Side-chain replacements in a minibinder against an ABM domain-containing protein

The site on this ABM domain-containing protein from Actinomycetes poses a mixed chemical problem. Helices, strands and loops present nonpolar side chains beside glycines, which offer only backbone, and among charged and hydroxyl groups that are costly to bury without a partner. A 71-residue minibinder has to accommodate all of these at once.

Target sequence: MSEVIVVATISPKPGEEQAVRDAVLAAIPEVHGEPGCGKYALHEATGDSTDLVMIERWESFEALATHGGAPALTELGKKIRPLLAGPLDVKTFSPVPAGDANKGAI

Starting binder sequence: DEIKIIIKALEKFVKAVESLSDDKNSKALKKIKELFKKLKEAAKKGDDEEEIKKEAYDLYELARQYRFYDD

Predicted structure:
Amino acid sequence: MSEVIVVATISPKPGEEQAVRDAVLAAIPEVHGEPGCGKYALHEATGDSTDLVMIERWESFEALATHGGAPALTELGKKIRPLLAGPLDVKTFSPVPAGDANKGAI
Amino acid sequence: DEIKIIIKALEKFVKAVESLSDDKNSKALKKIKELFKKLKEAAKKGDDEEEIKKEAYDLYELARQYRFYDD
Repeated sequence: MSEVIVVATISPKPGEEQAVRDAVLAAIPEVHGEPGCGKYALHEATGDSTDLVMIERWESFEALATHGGAPALTELGKKIRPLLAGPLDVKTFSPVPAGDANKGAI
Repeated sequence: DEIKIIIKALEKFVKAVESLSDDKNSKALKKIKELFKKLKEAAKKGDDEEEIKKEAYDLYELARQYRFYDD
């Protein structure tokens, strides 16, 4: 089964940036315990944007789909749904490993 | 059966999106449910597995975009 990489962009409403960031951070430990979670890592924009980016690696599409319906996301959703400026931007990718195993894959 | 496992996981995911939506008439929710129905029909007919997986990724991306947001 092919691993799946996900790049998910989260856009808080103005003034809700810290609340969204804190809620996402609180969800991370539970997500790390989900079957097939290889990475689930939060990133902040380096420029003027207040967007957050989750970069994820899942062992299979089955693991990814299971994550989509898992309790961690349900609980996170209850906290942040009123705080978001719009839908997430979500894109999925297949890895193309190359070169050094660590440097050429995430 | 890999396709059956994928469909079961996606069903749970689609239900989670639906249960959190405040707007049952959401355009996004309607499209998510339509795509899921088409995916299940394609799997039942024995359509090409690569096409089924591509449709599953499309559905996942859309459902995940609206997992936390009503349009």

All structures and binding outcomes here are predictions from modeled interfaces, not measurements. Each step is compared with the reference, the best design up to that point, which is initially the starting binder. Replaced residues belong to the binder, and the residues they contact belong to the target.

Step 1. Ala16→Leu enlarges a first-helix residue that only grazes target Gly69. The variant is predicted to be a weaker binder than the reference. Leu16 rests on Gly69, but binder Ala9 and Leu10 leave target Ala65, and binder Phe13 leaves Gly69. The added bulk may shift the helix.

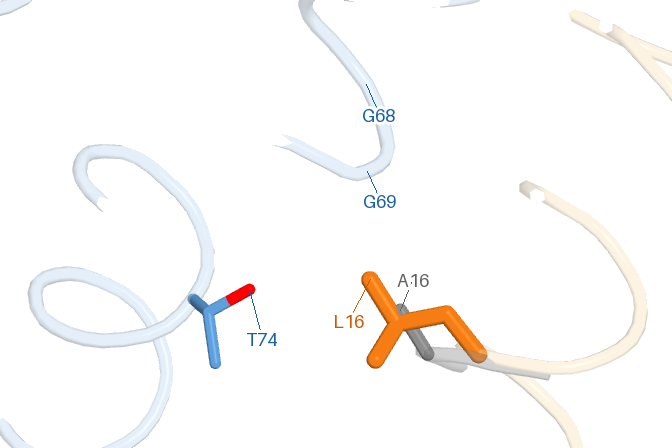
Ala16→Leu near target Gly68, Gly69 and Thr74, with the old side chain gray, the new one orange and target residues blue. Each close-up shows one of several predicted models, with close polar atoms joined by dashes; some don't hold up in repeat predictions, and the text doesn't count them.

Step 2. Phe68→Trp changes a ring in the binder's terminal loop that sits against target Leu73, Leu76, Gly77, Ile80 and Leu88. The prediction, in short, is worse binding. Tryptophan keeps these partners and adds Leu84, but the same first-helix contacts disappear as in step 1. The larger ring may fit only by displacing the binder.

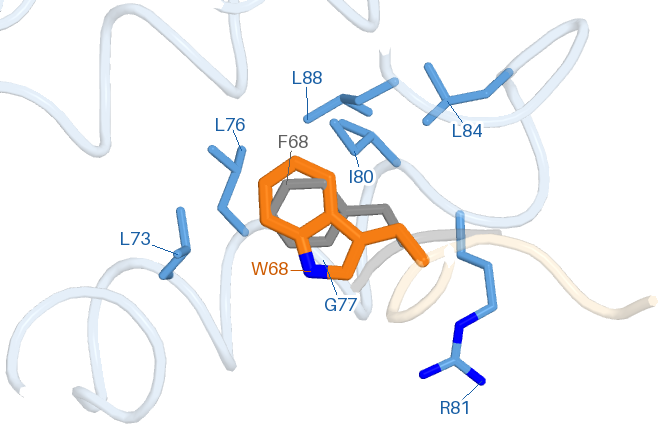
Phe68→Trp among target Leu73, Leu76, Ile80, Leu84 and Leu88.

Step 3. Ser21→Glu puts an acid at a loop position that scarcely reaches target Arg81. The computed effect on binding is unfavorable. Glu21 forms a salt bridge with Arg81, while those first-helix contacts are again lost. Binder Asp70 already pairs with this arginine, so another acid may add little.

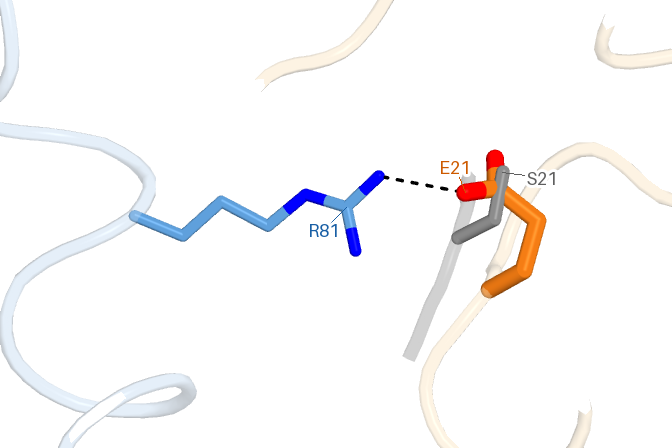
Ser21→Glu beside target Arg81.

Step 4. Leu20→Met alters the end of the first helix, where the backbone hydrogen-bonds to target Arg81. The variant is predicted to bind more strongly and becomes the reference. Met20 keeps the bond and lies against Thr74, Gly77 and Arg81, while binder Phe68 gains target Leu84. An unbranched, flexible chain probably settles more easily over the glycine.

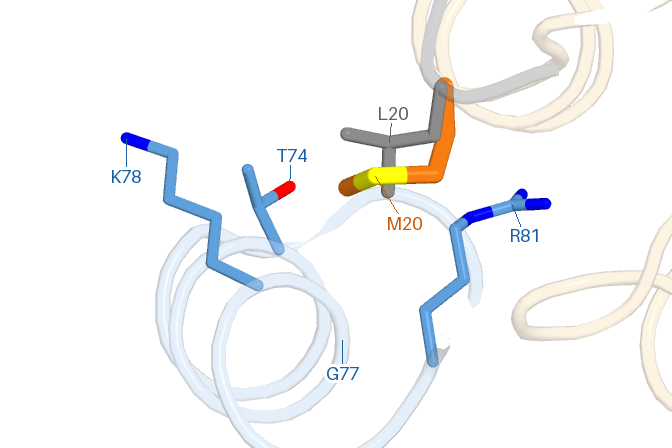
Leu20→Met with target Thr74, Gly77, Lys78 and Arg81.

Step 5. Phe13→Met + Lys45→Asn + Asp70→Pro replaces a ring covering target Gly68 and Gly69, a second-helix residue with no lasting target contact, and the acid paired with Arg81. Binding is expected to worsen. Met13 touches only Gly68, Asn45 makes no steady contact, and Pro70 merely leans on Arg81, which now pairs with binder Asp22. This step alone cannot separate the effects.

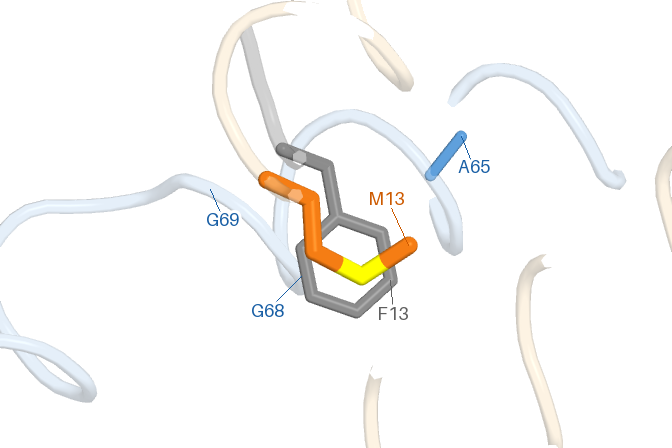
Phe13→Met near target Ala65, Gly68 and Gly69.

Step 6. Met20→Leu + Arg67→Met + Tyr69→Lys reverses step 4 and alters the terminal loop. There, Arg67 hydrogen-bonds to target Thr74 and the Gly68 backbone, and Tyr69 lies along target Ala85, Gly86 and Pro87. The predicted effect is unfavorable. Leu20 misses Gly77, Met67 lacks both of those hydrogen bonds, and Lys69 approaches the like charge of target Lys13. Any of these could contribute.

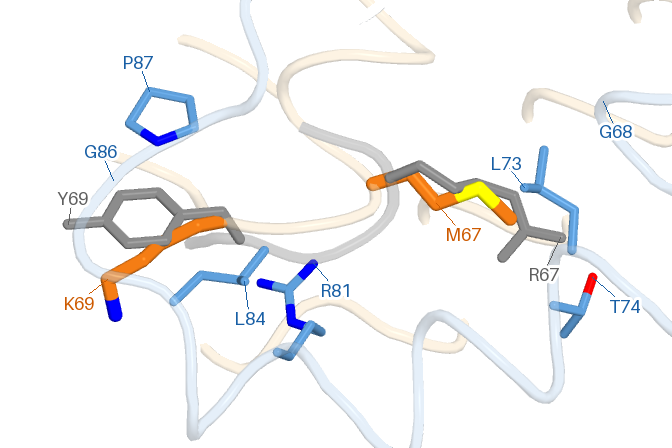
Tyr69→Lys and Arg67→Met with target Gly68, Thr74, Arg81, Gly86 and Pro87.

Step 7. Glu61→Leu removes a third-helix acid that touches target Lys91 and hydrogen-bonds to Thr92. The variant is predicted to bind about as well as the reference and is not kept. Leu61 contacts Val90 instead, so nonpolar packing may offset the lost bonds.

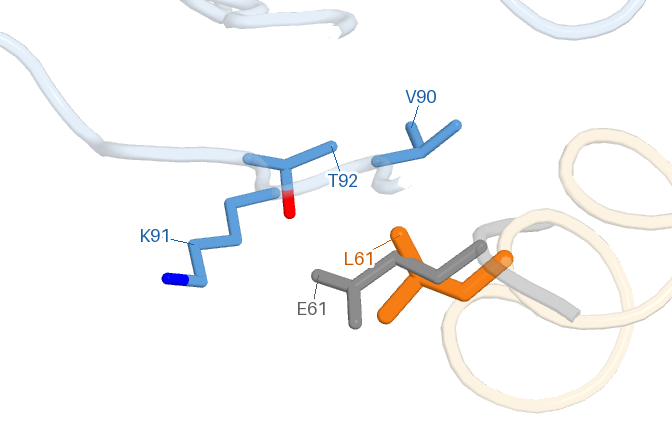
Glu61→Leu beside target Val90, Lys91 and Thr92.

Step 8. Tyr57→Trp enlarges a third-helix ring resting on target Val4, Phe61 and Thr92. Modeling points to worse binding. Trp57 also reaches Leu64, but binder Glu61 loses target Lys91 and its bond to the Thr92 backbone, and binder Gln65 no longer packs against target Leu88. The indole may nudge the helix away from the strand.

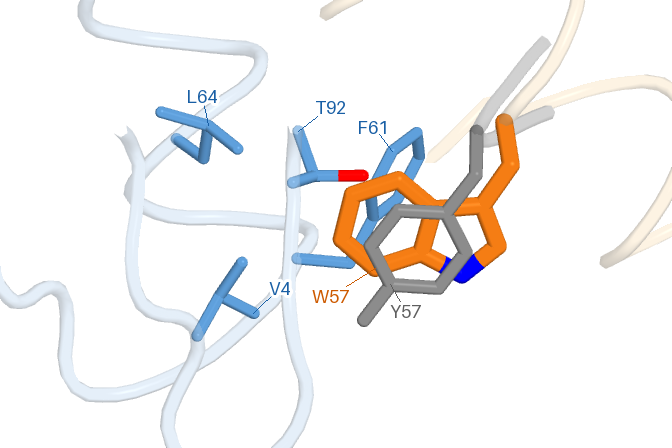
Tyr57→Trp with target Val4, Phe61, Leu64 and Thr92.

Step 9. Ala9→Arg + Tyr57→Phe + Arg64→Met changes residues that touch, respectively, target Ala65, the patch around target Phe61, and target Leu73 and Val90. The computed effect is favorable, and this variant becomes the reference. Arg9 adds a salt bridge to Glu62 and a hydrogen bond to Thr66. Phe57 and Met64 keep their predecessors' partners without a hydroxyl or a charge, which probably makes burial cheaper. No replacement can be credited individually.

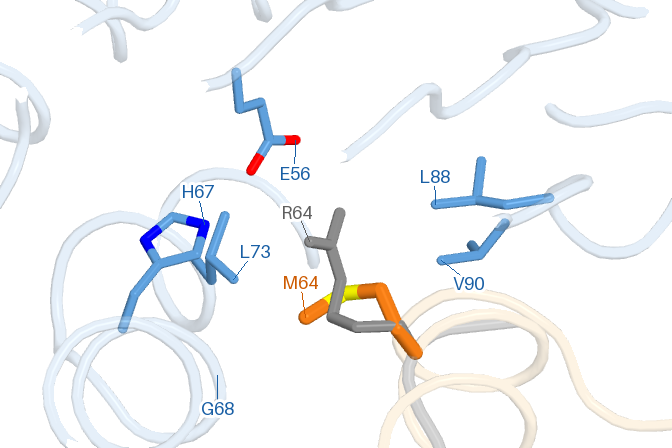
Arg64→Met with target Glu56, Leu73, Leu88 and Val90.

Step 10. Phe68→Val shrinks the side chain in the hydrophobic pocket lined by target Leu73, Leu76, Ile80 and Leu88. The result is a weaker predicted binder. Valine no longer reaches Leu73 or Leu76. Together with step 2, this suggests a pocket sized for phenylalanine.

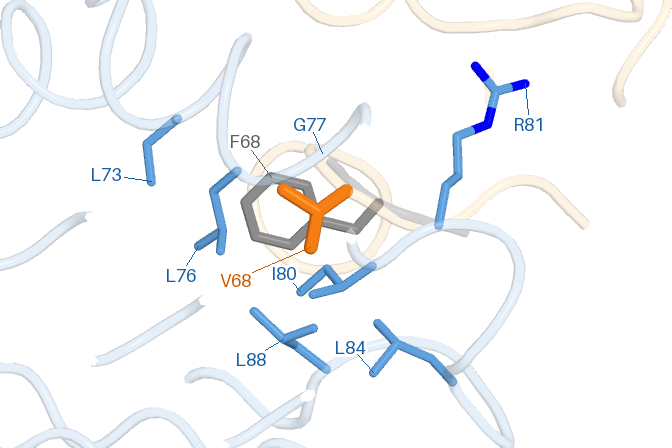
Phe68→Val among target Leu73, Leu76, Ile80 and Leu88.

Step 11. Gln65→Lys + Arg67→Met + Tyr69→Thr replaces residues contacting, in turn, target Leu88 and Val90, target Gly68, Leu73 and Thr74, and the target loop from Leu84 to Pro87. The forecast is worse binding. Lys65 keeps its backbone bond to Leu88 but packs on Pro87 instead, Met67 loses the bonds to Gly68 and Thr74, and Thr69 uncovers Leu84 and Ala85. New backbone bonds to target Arg81 apparently do not compensate.

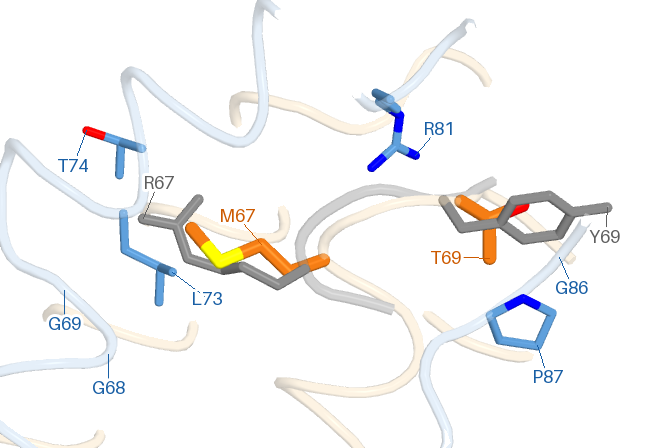
Arg67→Met and Tyr69→Thr with target Gly68, Thr74, Arg81, Gly86 and Pro87.

Step 12. Arg9→Phe + Phe13→Trp + Glu61→Lys changes the partner of target Glu62 and Thr66, the ring over target Gly68 and Gly69, and the acid bonded to Thr92. The predicted effect is strongly unfavorable. The polar bonds at positions 9 and 61 vanish, Trp13 touches only Gly68, and binder Leu10 and Tyr60 leave target Ala65. Crowding by the larger rings is plausible but untested in isolation.

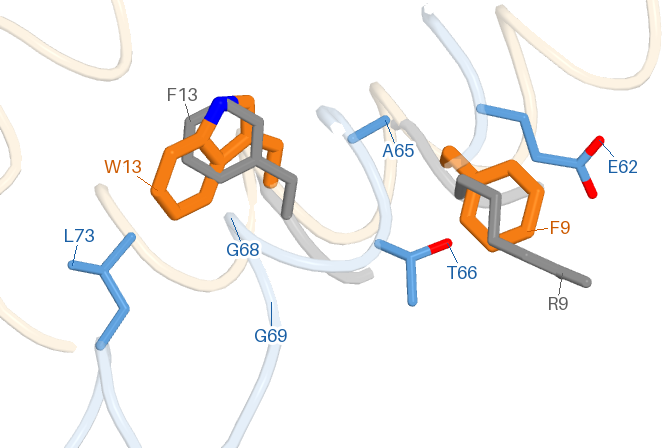
Arg9→Phe and Phe13→Trp with target Glu62, Ala65, Thr66, Gly68 and Gly69.

Step 13. Ala16→Val + Phe68→Arg + Tyr69→Leu alters the alanine near target Gly69, the pocket ring, and the ring along target Leu84 to Pro87. This variant is predicted to bind far more weakly than the reference. Val16 touches Gly69 and Thr74, Arg68 abandons the pocket for Gly86 and Pro87, and Leu69 has no stable partner. The pocket probably cannot accept a charge, although the other replacements may share responsibility.

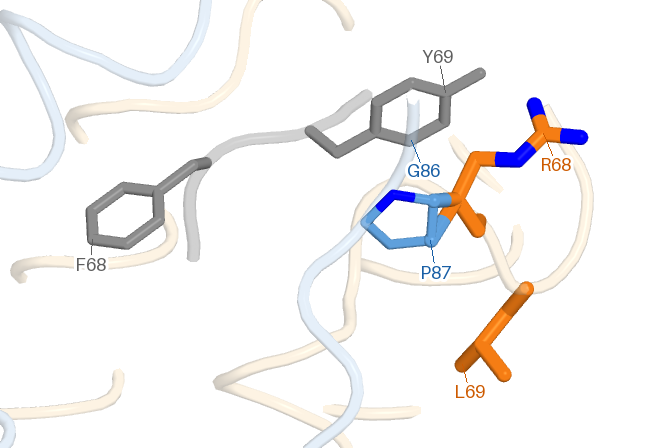
Phe68→Arg and Tyr69→Leu near target Gly86 and Pro87, with the old binder laid onto the new pose.

Step 14. Asp70→Pro, now alone, removes the acid paired with target Arg81. In brief, predicted binding is worse. Proline touches the arginine but cannot balance its charge, and binder Tyr60 loses target Ala65 and Thr92. The missing salt bridge or the stiffer backbone could be the cause, here and in step 5.

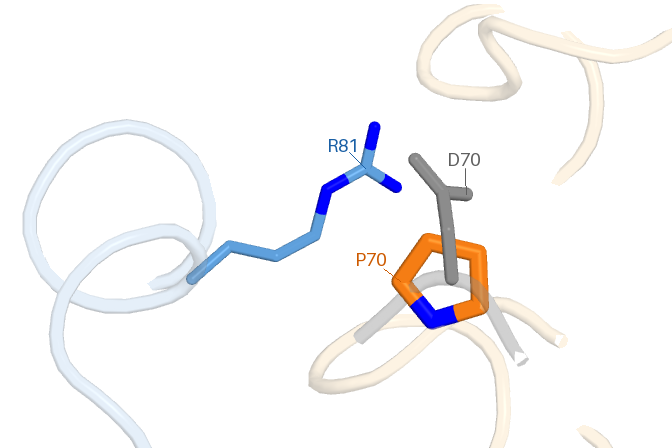
Asp70→Pro beside target Arg81.

Step 15. Phe13→Met, also alone, replaces the ring over target Gly68 and Gly69. It has essentially no computed effect, and the reference stands. Met13 retains only Gly68, suggesting that the Gly69 contact is dispensable and that this replacement was not the main liability in step 5.

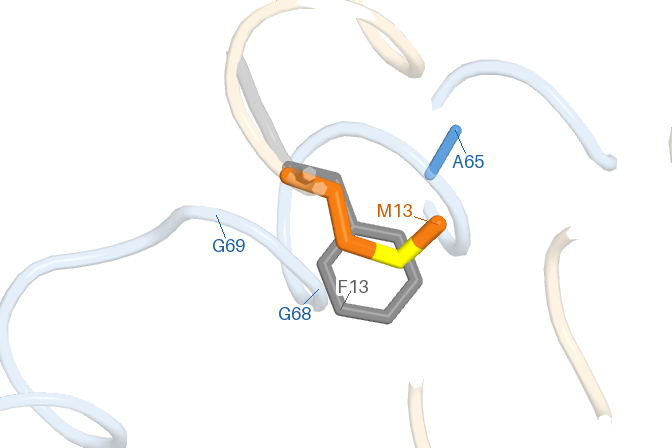
Phe13→Met with target Ala65, Gly68 and Gly69.

Step 16. Glu2→Asp shortens a residue at the start of the first helix that touches target Met1. The variant is an equally effective binder by prediction and is not adopted. Asp2 has no persistent partner, so this peripheral contact seems to matter little.

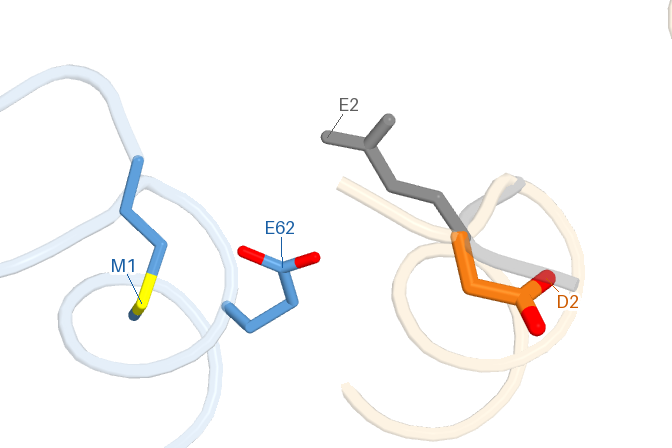
Glu2→Asp near target Met1 and Glu62.

Step 17. Tyr60→Arg + Tyr66→Asp + Arg67→Phe replaces a third-helix ring against target Phe61, Leu64, Ala65 and Thr92, another against Pro87, and the arginine bonded to Gly68 and Thr74. Much worse binding is predicted. The variant cannot be placed reliably on the target, so its contacts are unknown. Putting charges on largely nonpolar surfaces is a possible cause.

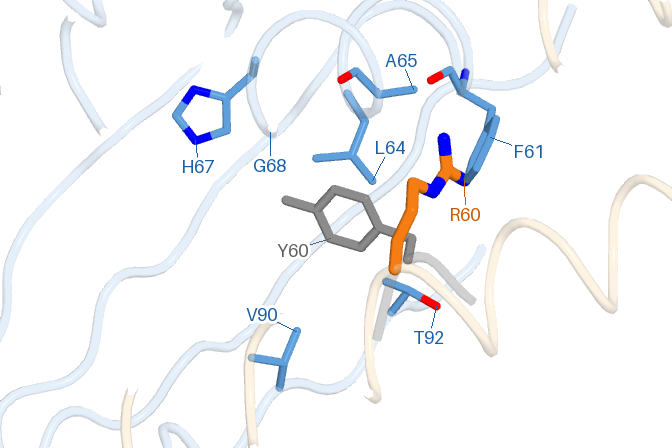
Tyr60→Arg with target Phe61, Leu64, Ala65 and Thr92, the variant laid onto the earlier design's pose.

Step 18. Phe13→Leu + Arg67→Tyr + Phe68→Tyr changes the ring over the target glycines, the arginine bonded to Gly68 and Thr74, and the pocket ring. The modeled effect on binding is unfavorable. Leu13 touches only Gly68, Tyr67 bonds to Thr74 but not Gly68, and Tyr68 stays in the pocket, bonding to the Leu73 backbone. Burying a hydroxyl may be costly, but the contacts identify no single cause.

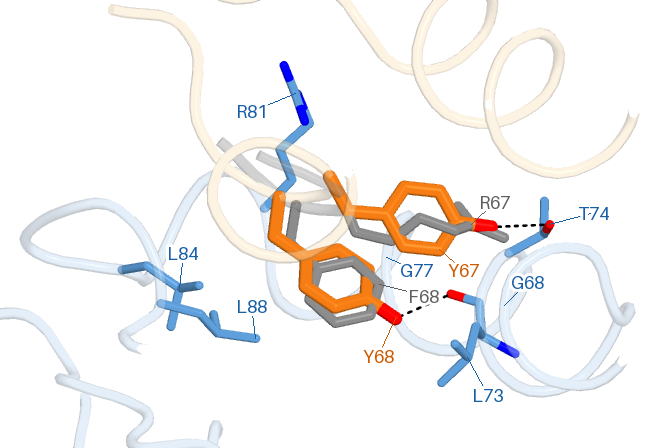
Phe68→Tyr and Arg67→Tyr with target Gly68, Leu73, Thr74, Leu84 and Leu88.

Step 19. Gln65→Asn shortens a third-helix residue that touches target Leu88 and Val90 and shares a backbone hydrogen bond with Leu88. Predicted binding is about equal to that of the reference, which is retained. Asn65 keeps that bond and adds one to the Val90 backbone. Binder Arg9 loses its salt bridge to target Glu62, so that pair may not be essential.

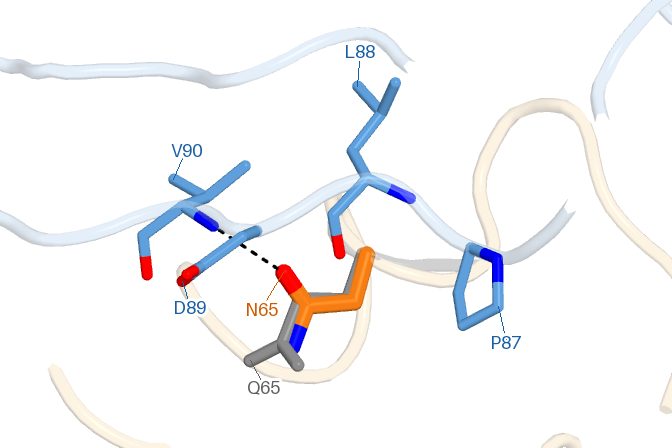
Gln65→Asn with target Pro87, Leu88 and Val90.

The best design is the step 9 variant, carrying Ala9→Arg + Leu20→Met + Tyr57→Phe + Arg64→Met. It is predicted to bind far better than the starting design, with a confidently modeled interface.

Final binder sequence: DEIKIIIKRLEKFVKAVESMSDDKNSKALKKIKELFKKLKEAAKKGDDEEEIKKEAFDLYELAMQYRFYDD

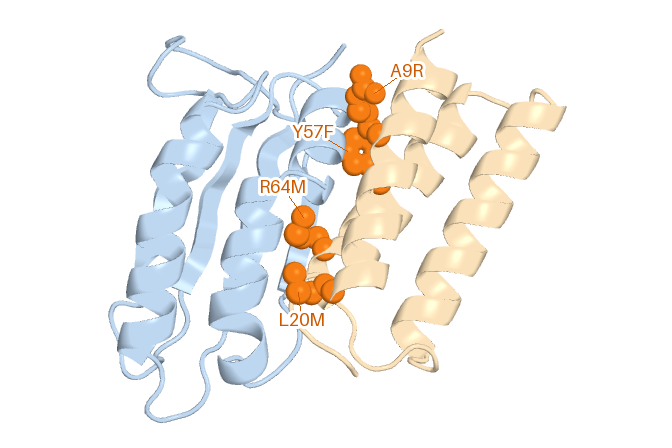
The final complex, with the target pale blue, the binder pale orange and the side chains that differ from the start as orange spheres.

The predictions favor a closely fitted nonpolar core. Binder position 68 does best as phenylalanine in the pocket around target Leu73, Leu76, Ile80 and Leu88, and position 20 as methionine over target Gly77. The best design also sets Phe57 and Tyr60 against target Phe61, Met64 against Leu73 and Val90, and Tyr69 along the Leu84 to Pro87 loop. Among polar residues, the predictions favor Asp70 opposite target Arg81. Binder Arg9 near target Glu62 and Thr66, and Arg67 near Gly68 and Thr74, also appear suitable, although these, like Phe57, Tyr60, Met64 and Tyr69, are supported only by combined replacements. Binder positions 2, 13, 61 and 65 tolerate some change. The predictions argue against extra bulk at binder positions 16, 57 and 68, an underfilled pocket, an added acid at position 21 and, less certainly, charges in place of the aromatic rings.